The target is a DUF5615 domain-containing protein from Nostocales.

Target sequence: MNNLRFLADVHISPLTVAALKLKGYDILQSTDLLPNTAADVDILGLARVEGRIIITQDLNFLMLITMNLI

Starting nanobody, numbered sequentially rather than by an antibody scheme: QVQLQESGGGLVQSGGSLRLSCAASRNISSLIAVGWYRQAPGNQRELVASITSNGYIYYVDSVKGRFTISRDIAENTVYLQMNSLNPEDTAVYYCKGILRVGPYTYTYWGKGTQVTVSS

Computed backbone of the complex, before any changes:
């Protein structure tokens, strides 16, 4: 956790994001910047520019939690 | 605390252009994002465009190719250049700024500026 930065996709609860922030994780909520209907390509683009690892319940995004799995 | 003030709204004919400005009371590079939103009567406020501190830019489909978001760090201002306006662009336009302090995220809104596009 030392320097990892995260981006929660549109399906992650704001309450979950807030709890992780309070535990000291550097996590950004994608719906602060994108609509809740944003396409996967826009979420990936945001994550790439921001240097953040996507947190998701979506199997298509699970491989993006660490750079080593992609 | 961040204060945001919009300007540049007005009445314009269909096909015309306007440039909106959002002046910030603190260095805009310290905000993780600045976005433009709009609200037409009877509708919910909706995102139009956003720009992050690292330079990510997002546009909703209805404005792609017509609107351009930009920032001027020296002037502490975010712009929305709106071209090829049509009556469906009529709304109050709001600037939103997002600040993070430790685990907390703070959202700041401007007071809004009216854009009216006549047919």
């Amino acid at each position: 956790m030392n320097n990892l930065r995260f981006l929660a996709d549109v399906h992650i609860s704001p309450l979950t994001v807030a709890a992780l922030k309070l535990k000291g994780y550097d996590i950004l909520q994608s719906t602060d910047l994108l609509p809740n209907t944003a396409a996967d390509v826009d979420i990936l683009g945001l994550a790439r520019v921001e240097g953040r690892i996507i947190i998701t319940q979506d199997l298509n995004f699970l491989m993006l939690i660490t750079m080593n799995l992609i | 605390q961040v204060q945001l003030q919009e300007s540049g709204g007005g009445l314009v004919q269909s096909g015309g252009s306007l440039r909106l400005s959002c002046a910030a009371s603190r260095n805009i590079s310290s905000l993780i994002a600045v976005g433009w939103y709009r609200q037409a009567p009877g509708n919910q406020r909706e995102l139009v465009a956003s720009i992050t501190s690292n330079g990510y830019i997002y546009y909703v489909d209805s404005v792609k190719g017509r609107f351009t978001i930009s920032r001027d760090i020296a002037e502490n201002t975010v712009y929305l250049q709106m071209n090829s306006l049509n009556p469906e662009d009529t709304a109050v336009y709001y600037c939103k700024g997002i600040l993070r302090v430790g685990p907390y995220t703070y959202t700041y809104w401007g007071k809004g500026t009216q854009v009216t596009v006549s047919s």

Every structure and binding outcome here, however plausible, is computed rather than measured.

## Design 1: Trp52

Binder Thr52, which touches target Leu33 and hydrogen-bonds to Glu50, changes to Trp. Is this variant predicted to outperform the starting nanobody, our first reference?

Result: No, it is predicted to underperform badly. No reliable pose emerges, perhaps because the bulky indole lacks room in these surroundings.

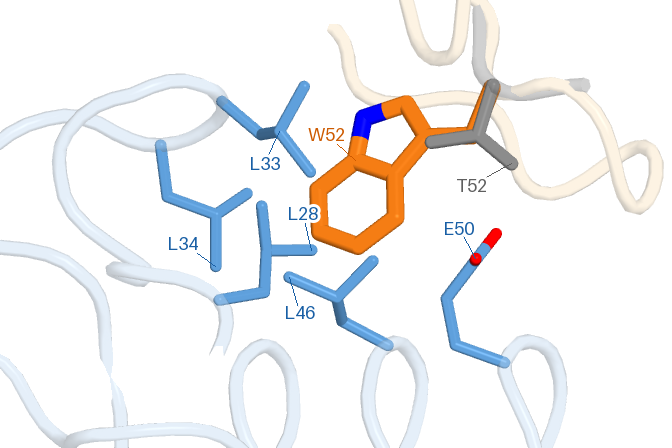
Thr52 to Trp, overlaid on the reference pose, with the old side chain gray, the new orange, and target residues including Leu33 and Glu50 blue. Throughout, dashed lines are the polar contacts of just the one model drawn; the text counts only contacts that most of the models share.

## Design 2: Phe56

Binder Tyr56 lies against target Gly45, Leu46 and Val49 and hydrogen-bonds to the Asp42 backbone. How does Tyr56 to Phe compare in predicted affinity?

Result: It closely matches the reference, which stays. Phe loses the hydrogen bond but keeps the packing and adds target Leu34, while binder Tyr104 leaves target Leu22. The hydroxyl seems dispensable.

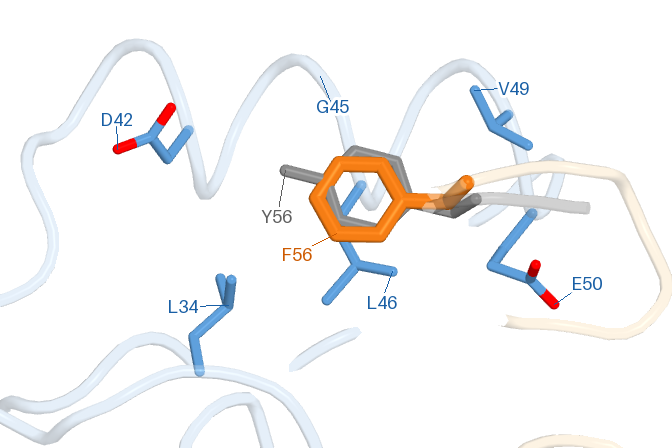
Tyr56 to Phe beside target Leu34, Gly45, Leu46 and Val49.

## Design 3: His52, Val56, Trp58

The binder takes Thr52 to His, Tyr56 to Val and Tyr58 to Trp. Tyr58 normally covers target Leu34, Pro35 and Asp42. If built, would this variant beat the reference?

Result: Probably not; it is expected to fall far short. With no dependable pose, blame cannot be divided among the changes.

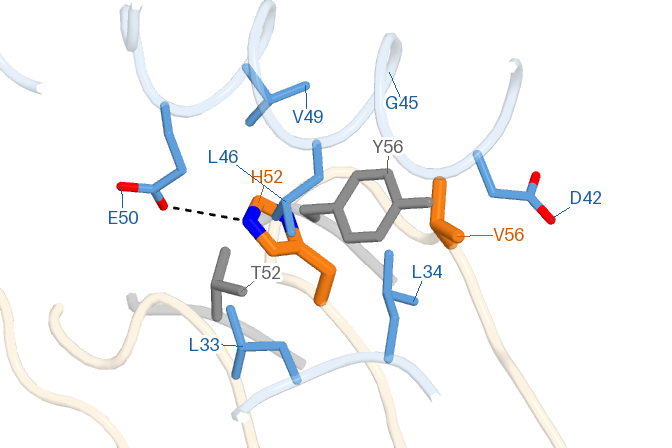
Thr52 to His and Tyr56 to Val near target Leu33, Leu46 and Glu50.

## Design 4: Lys56

Tyr56 to Lys replaces the binder's ring on the target helix around Leu46. Is the modelled partner weaker or stronger?

Result: Much weaker, it appears, with no convincing pose. Although target Asp42 is nearby, a flexible, positive chain probably cannot replace a flat packing surface.

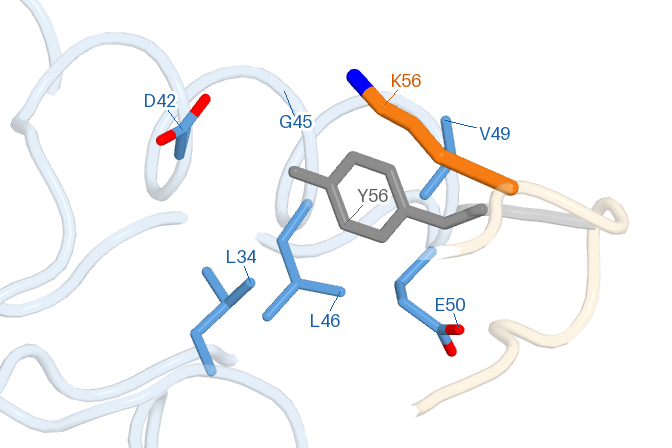
Tyr56 to Lys near target Asp42, Leu46 and Val49.

## Design 5: Ile56, Met58, His100

Tyr56 to Ile and Tyr58 to Met accompany Arg100 to His. Binder Arg100 forms a salt bridge with target Asp26 and bonds to the Ile27 backbone, near the target's positive Lys21 and Arg52. Is this combination predicted to outperform the reference?

Result: No, it does far worse, and its placement is uncertain. Losing two packing rings is a plausible cause, though no change is isolated.

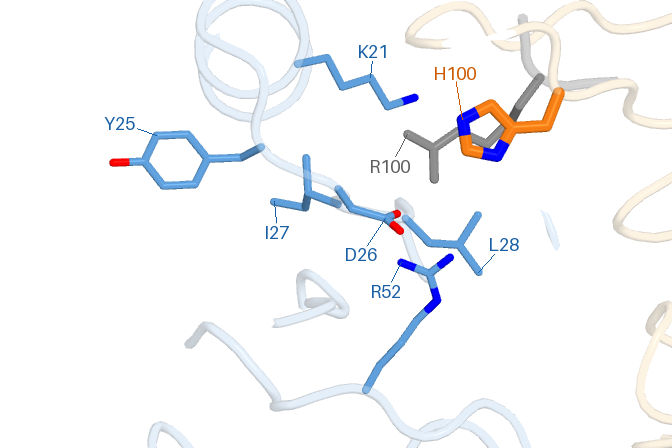
Arg100 to His, overlaid on the reference pose, near target Lys21, Asp26 and Ile27.

## Design 6: Ile100, Gln103, Tyr105

The binder's CDR3 loop takes Arg100 to Ile, Pro103 to Gln and Thr105 to Tyr. Pro103 rests against target Lys21, and Thr105 hydrogen-bonds to it. How does predicted affinity compare?

Result: It is about level, so the reference stays. Ile100 and Gln103 only graze the target, and binder Tyr104 loses target Leu22. However, Tyr105 meets target Lys21 and Leu28 and hydrogen-bonds to Asp32, which also gains a salt bridge from binder Lys96. Gains may offset losses.

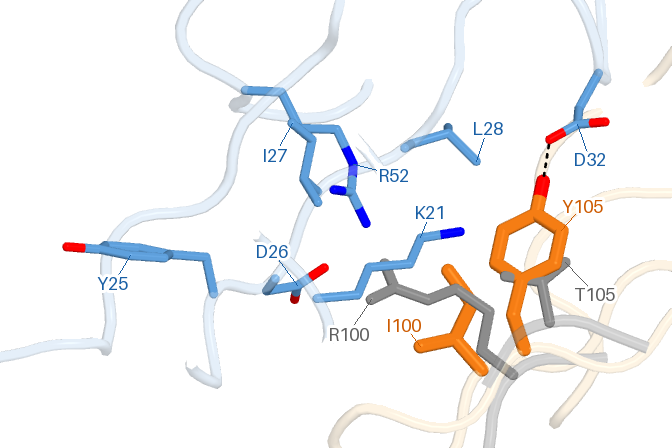
Arg100 to Ile and Thr105 to Tyr near target Lys21, Asp26 and Asp32.

## Design 7: Leu56

Tyr56 to Leu swaps the binder's ring beside target Gly45 for a branched hydrocarbon. Would this beat the reference if made?

Result: Probably not; computed binding is far poorer, without a settled pose. Since Phe is tolerated, shape seems to matter beyond hydrophobicity.

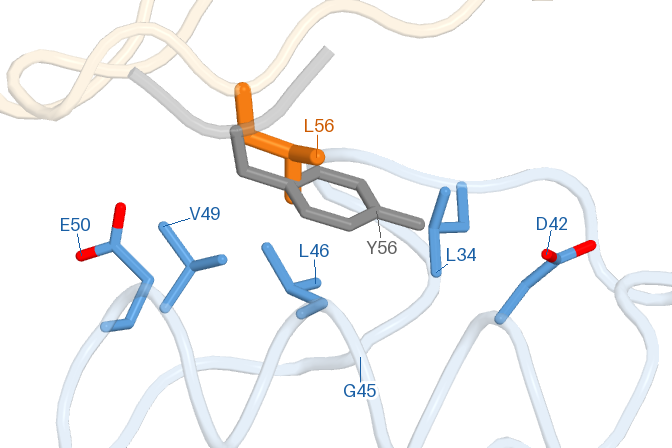
Tyr56 to Leu near target Gly45, Leu46 and Val49.

## Design 8: Arg58

Binder Tyr58, resting on target Leu34, Pro35 and Asp42, changes to Arg. Does that make a weaker or stronger partner?

Result: Weaker, by prediction, with no trustworthy pose. Arg could pair with Asp42, but probably covers the nonpolar leucine and proline less well.

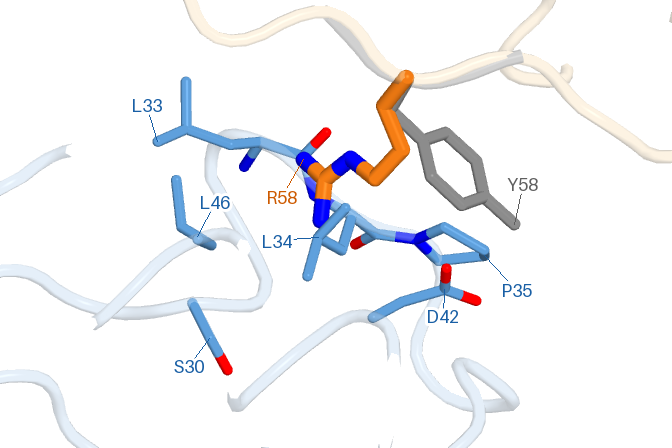
Tyr58 to Arg, overlaid on the reference pose, near target Leu34, Pro35 and Asp42.

## Design 9: Met32, His54, Leu56

Ile32 to Met and Asn54 to His join Tyr56 to Leu. Binder Ile32 brushes target Leu28, while Asn54 touches target Val49 and hydrogen-bonds to Glu50. Is it fair to expect better binding?

Result: No, the prediction is far worse and the pose unresolved. Leu56 alone does similar harm, so we learn little about its companions.

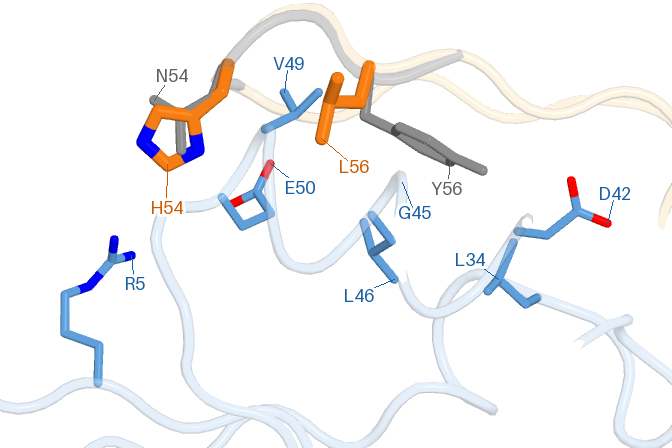
Tyr56 to Leu and Asn54 to His, overlaid on the reference pose, near target Leu46, Val49 and Glu50.

## Design 10: Gly33, Tyr50, Ile52

Ala33 to Gly, Ser50 to Tyr and Thr52 to Ile alter binder residues that contact target Leu33, with Ser50 bonding to its backbone. Where does predicted affinity land?

Result: Far below the reference, with no reliable pose. Crowding or lost hydrogen bonds could be responsible.

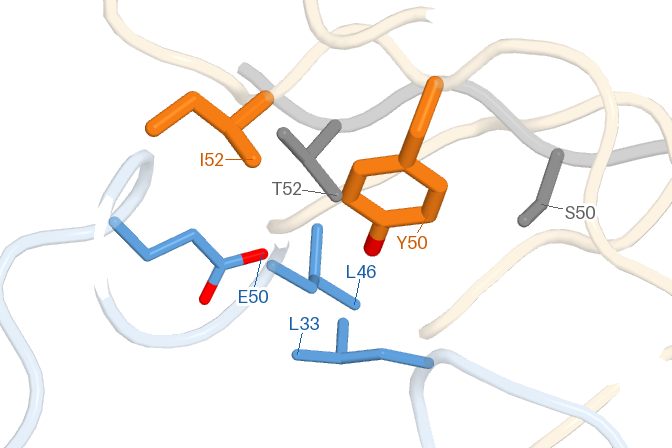
Thr52 to Ile and Ser50 to Tyr near target Leu33, Leu46 and Glu50.

## Design 11: Arg56

Binder Tyr56, which spans the target helix from Asp42 to Val49, changes to Arg. Once built, would it beat the reference?

Result: Probably not; it is predicted to trail badly and cannot be placed with confidence. As with Lys, charge seems a poor substitute for the ring.

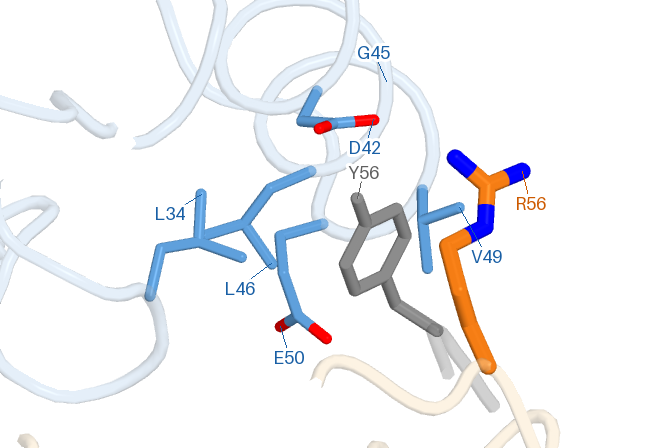
Tyr56 to Arg near target Asp42, Leu46 and Val49.

## Design 12: Gly33, Arg53, Arg54

The binder takes Ala33 to Gly, Ser53 to Arg and Asn54 to Arg. Ala33 touches target Leu33, Ser53 has no steady contact, and Asn54 bonds to target Glu50. Is this partner weaker or stronger?

Result: Stronger, the prediction suggests, and it becomes the reference. Arg54 lies against target Val49 and Glu50, with hydrogen bonds involving its own backbone and that of Glu50. Gly33 and Arg53 make only glancing contact. Binder Thr52 gains target Leu46, and binder Tyr56 engages target Asp42 more closely. Positive charge near Glu50 may help despite nearby target Arg5, but this design isolates no single change.

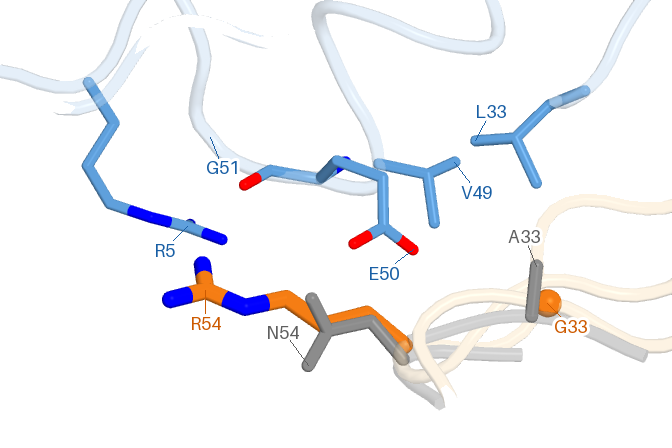
Asn54 to Arg and Ala33 to Gly near target Arg5, Leu33 and Glu50.

## Design 13: Trp52

Binder Thr52 now touches target Leu33 and Leu46 and hydrogen-bonds to Glu50. Is Thr52 to Trp predicted to outperform the new reference?

Result: Yes, and it takes over as reference. Trp52 gives up the hydrogen bond but spreads across target Ser30, Leu33, Leu46 and Glu50. Binder Ser50 and Ile98 also close onto target Leu33, while Tyr56 loses its added contacts with target Asp42.

The same change fares badly in design 1, so context matters. Gly33 may make room for the indole, or the arginines may steady the loop's position.

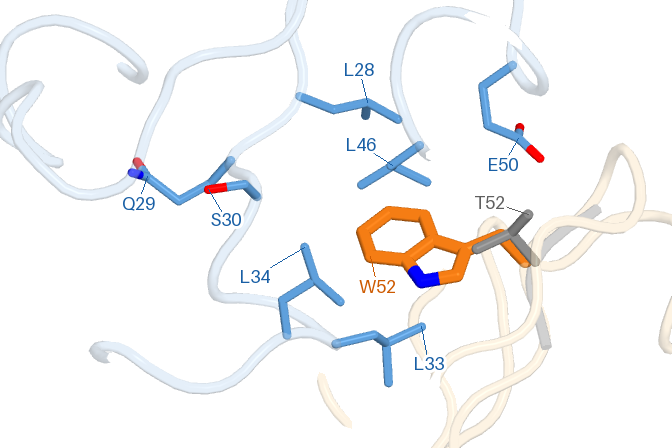
Thr52 to Trp among target Ser30, Leu33, Leu46 and Glu50.

## Design 14: Met52, Met55, Asp105

Trp52 to Met comes with Gly55 to Met and Thr105 to Asp. Binder Gly55 skims target Val49 and Glu50, and Thr105 bonds to target Lys21. How does computed affinity compare?

Result: It falls far short. Met52 keeps target Leu33 and Leu46 but loses Ser30 and Glu50, and Met55 adds little. Asp105 forms a salt bridge with target Lys21 but sits near Asp32. Reduced packing and charge repulsion may both contribute.

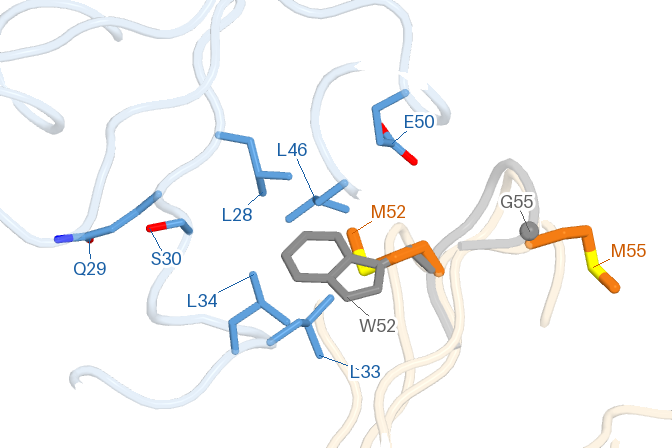
Trp52 to Met and Gly55 to Met near target Ser30, Leu33 and Glu50.

## Design 15: Val52, Glu58, Tyr105

Trp52 to Val, Tyr58 to Glu and Thr105 to Tyr replace binder contacts with target Leu33, Asp42 and Lys21, respectively. Would this variant beat the reference?

Result: Probably not; expected binding is far weaker, with no clear pose. Two rings disappear, and Glu58 might repel target Asp42.

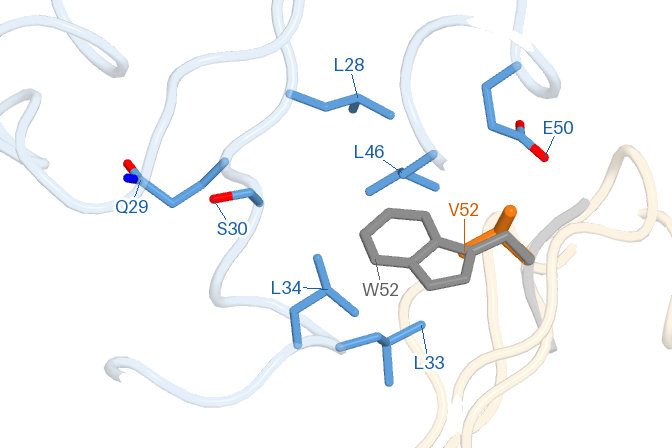
Trp52 to Val, overlaid on the reference pose, near target Ser30, Leu33 and Leu46.

## Design 16: Thr52, Ser53, Asn54

Trp52 to Thr, Arg53 to Ser and Arg54 to Asn restore the binder's original residues around target Glu50, leaving only Gly33 changed. Is the predicted partner weaker or stronger?

Result: Much weaker, it appears. Thr52 and Asn54 hydrogen-bond to Glu50 again, but position 52 loses target Ser30 and Leu46. Gly33 alone seems unable to sustain the gains.

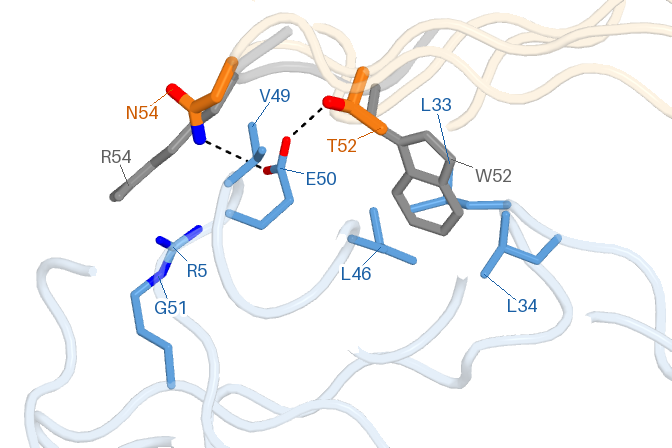
Trp52 to Thr and Arg54 to Asn near target Leu33, Val49 and Glu50.

## Design 17: Thr52, Thr53, Asn54

The same binder stretch facing target Glu50 takes Trp52 to Thr, Arg53 to Thr and Arg54 to Asn. Should we expect it to outperform the reference?

Result: No, modelled binding is far worse. Thr52 reaches target Leu46 but not Ser30, and Thr53 hardly meets Glu50. Losing the indole and the positive charges probably matters more than which small residue occupies 53.

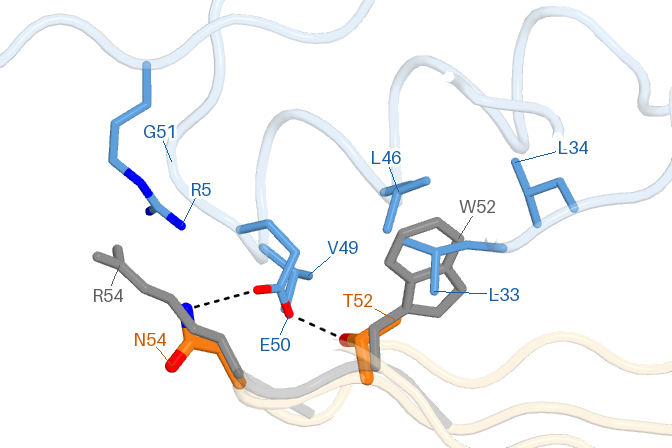
Trp52 to Thr and Arg54 to Asn near target Leu33, Leu46 and Glu50.

## Design 18: Asn54

Binder Arg54, which lies against target Glu50 and bonds to its backbone, changes to Asn on its own. How does predicted affinity compare?

Result: It drops far below the reference. Asn54 still touches and hydrogen-bonds to Glu50, while binder Arg100 loses packing against target Lys21. This isolates Arg54 as important here, probably through its charge and reach.

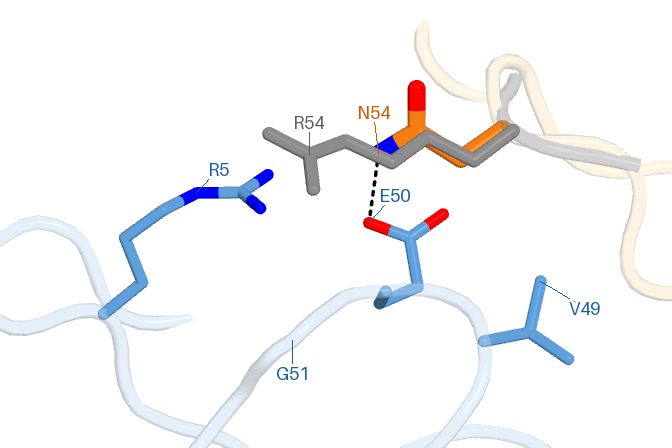
Arg54 to Asn near target Arg5, Val49 and Glu50.

## Design 19: Ile34

Binder Val34, in only faint contact with target Leu33, changes to Ile. If built, would it beat the reference?

Result: Probably not; they are predicted to be even, and the reference stays. Ile34 remains marginal to the interface, which may explain why, despite a few contact shifts elsewhere.

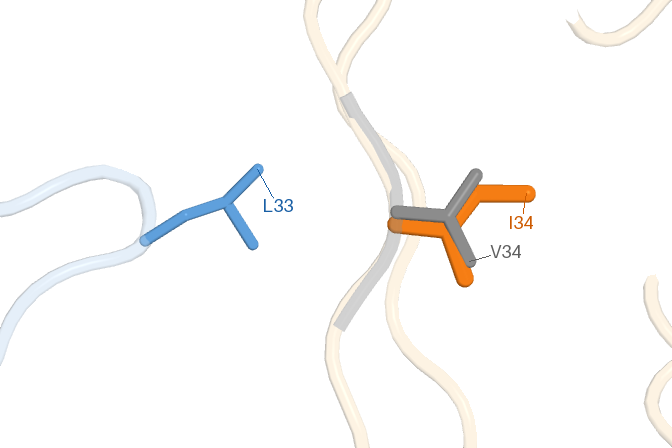
Val34 to Ile beside target Leu33.

## What the predictions favor

The best overall is design 13, predicted to bind far better than the start. It carries Ala33 to Gly, Thr52 to Trp, Ser53 to Arg and Asn54 to Arg.

Final sequence: QVQLQESGGGLVQSGGSLRLSCAASRNISSLIGVGWYRQAPGNQRELVASIWRRGYIYYVDSVKGRFTISRDIAENTVYLQMNSLNPEDTAVYYCKGILRVGPYTYTYWGKGTQVTVSS

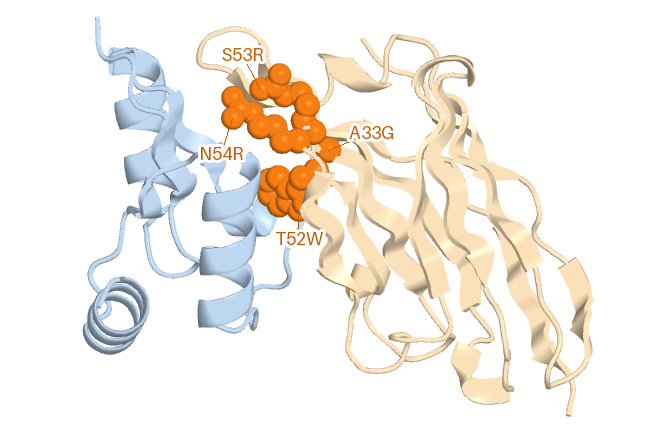
The final complex, with the target pale blue, the binder pale orange and side chains that differ from the start as orange spheres.

The predictions favor an aromatic CDR2 loop covering target Leu33 to Pro35 and the helix from Asp42 to Glu50. Binder position 56 wants a flat ring, Tyr or Phe, and 58 does best as Tyr among the residues tried. Arg54 suits target Glu50. Trp52 gives broad packing, but its benefit appears only alongside Gly33, Arg53 and Arg54, and the separate roles of Gly33 and Arg53 remain unresolved.

Around this core, binder Ser50 and Lys96 hydrogen-bond to the target backbone at Leu33 and Asp32. The CDR3 residues facing target Lys21 seem more adaptable, tolerating one combined replacement, and binder position 34 accepts Val or Ile.

The predictions argue against Leu, Lys or Arg at binder position 56, Arg at 58, a return to Asn at 54, and adding Trp52 without adjusting its neighbors.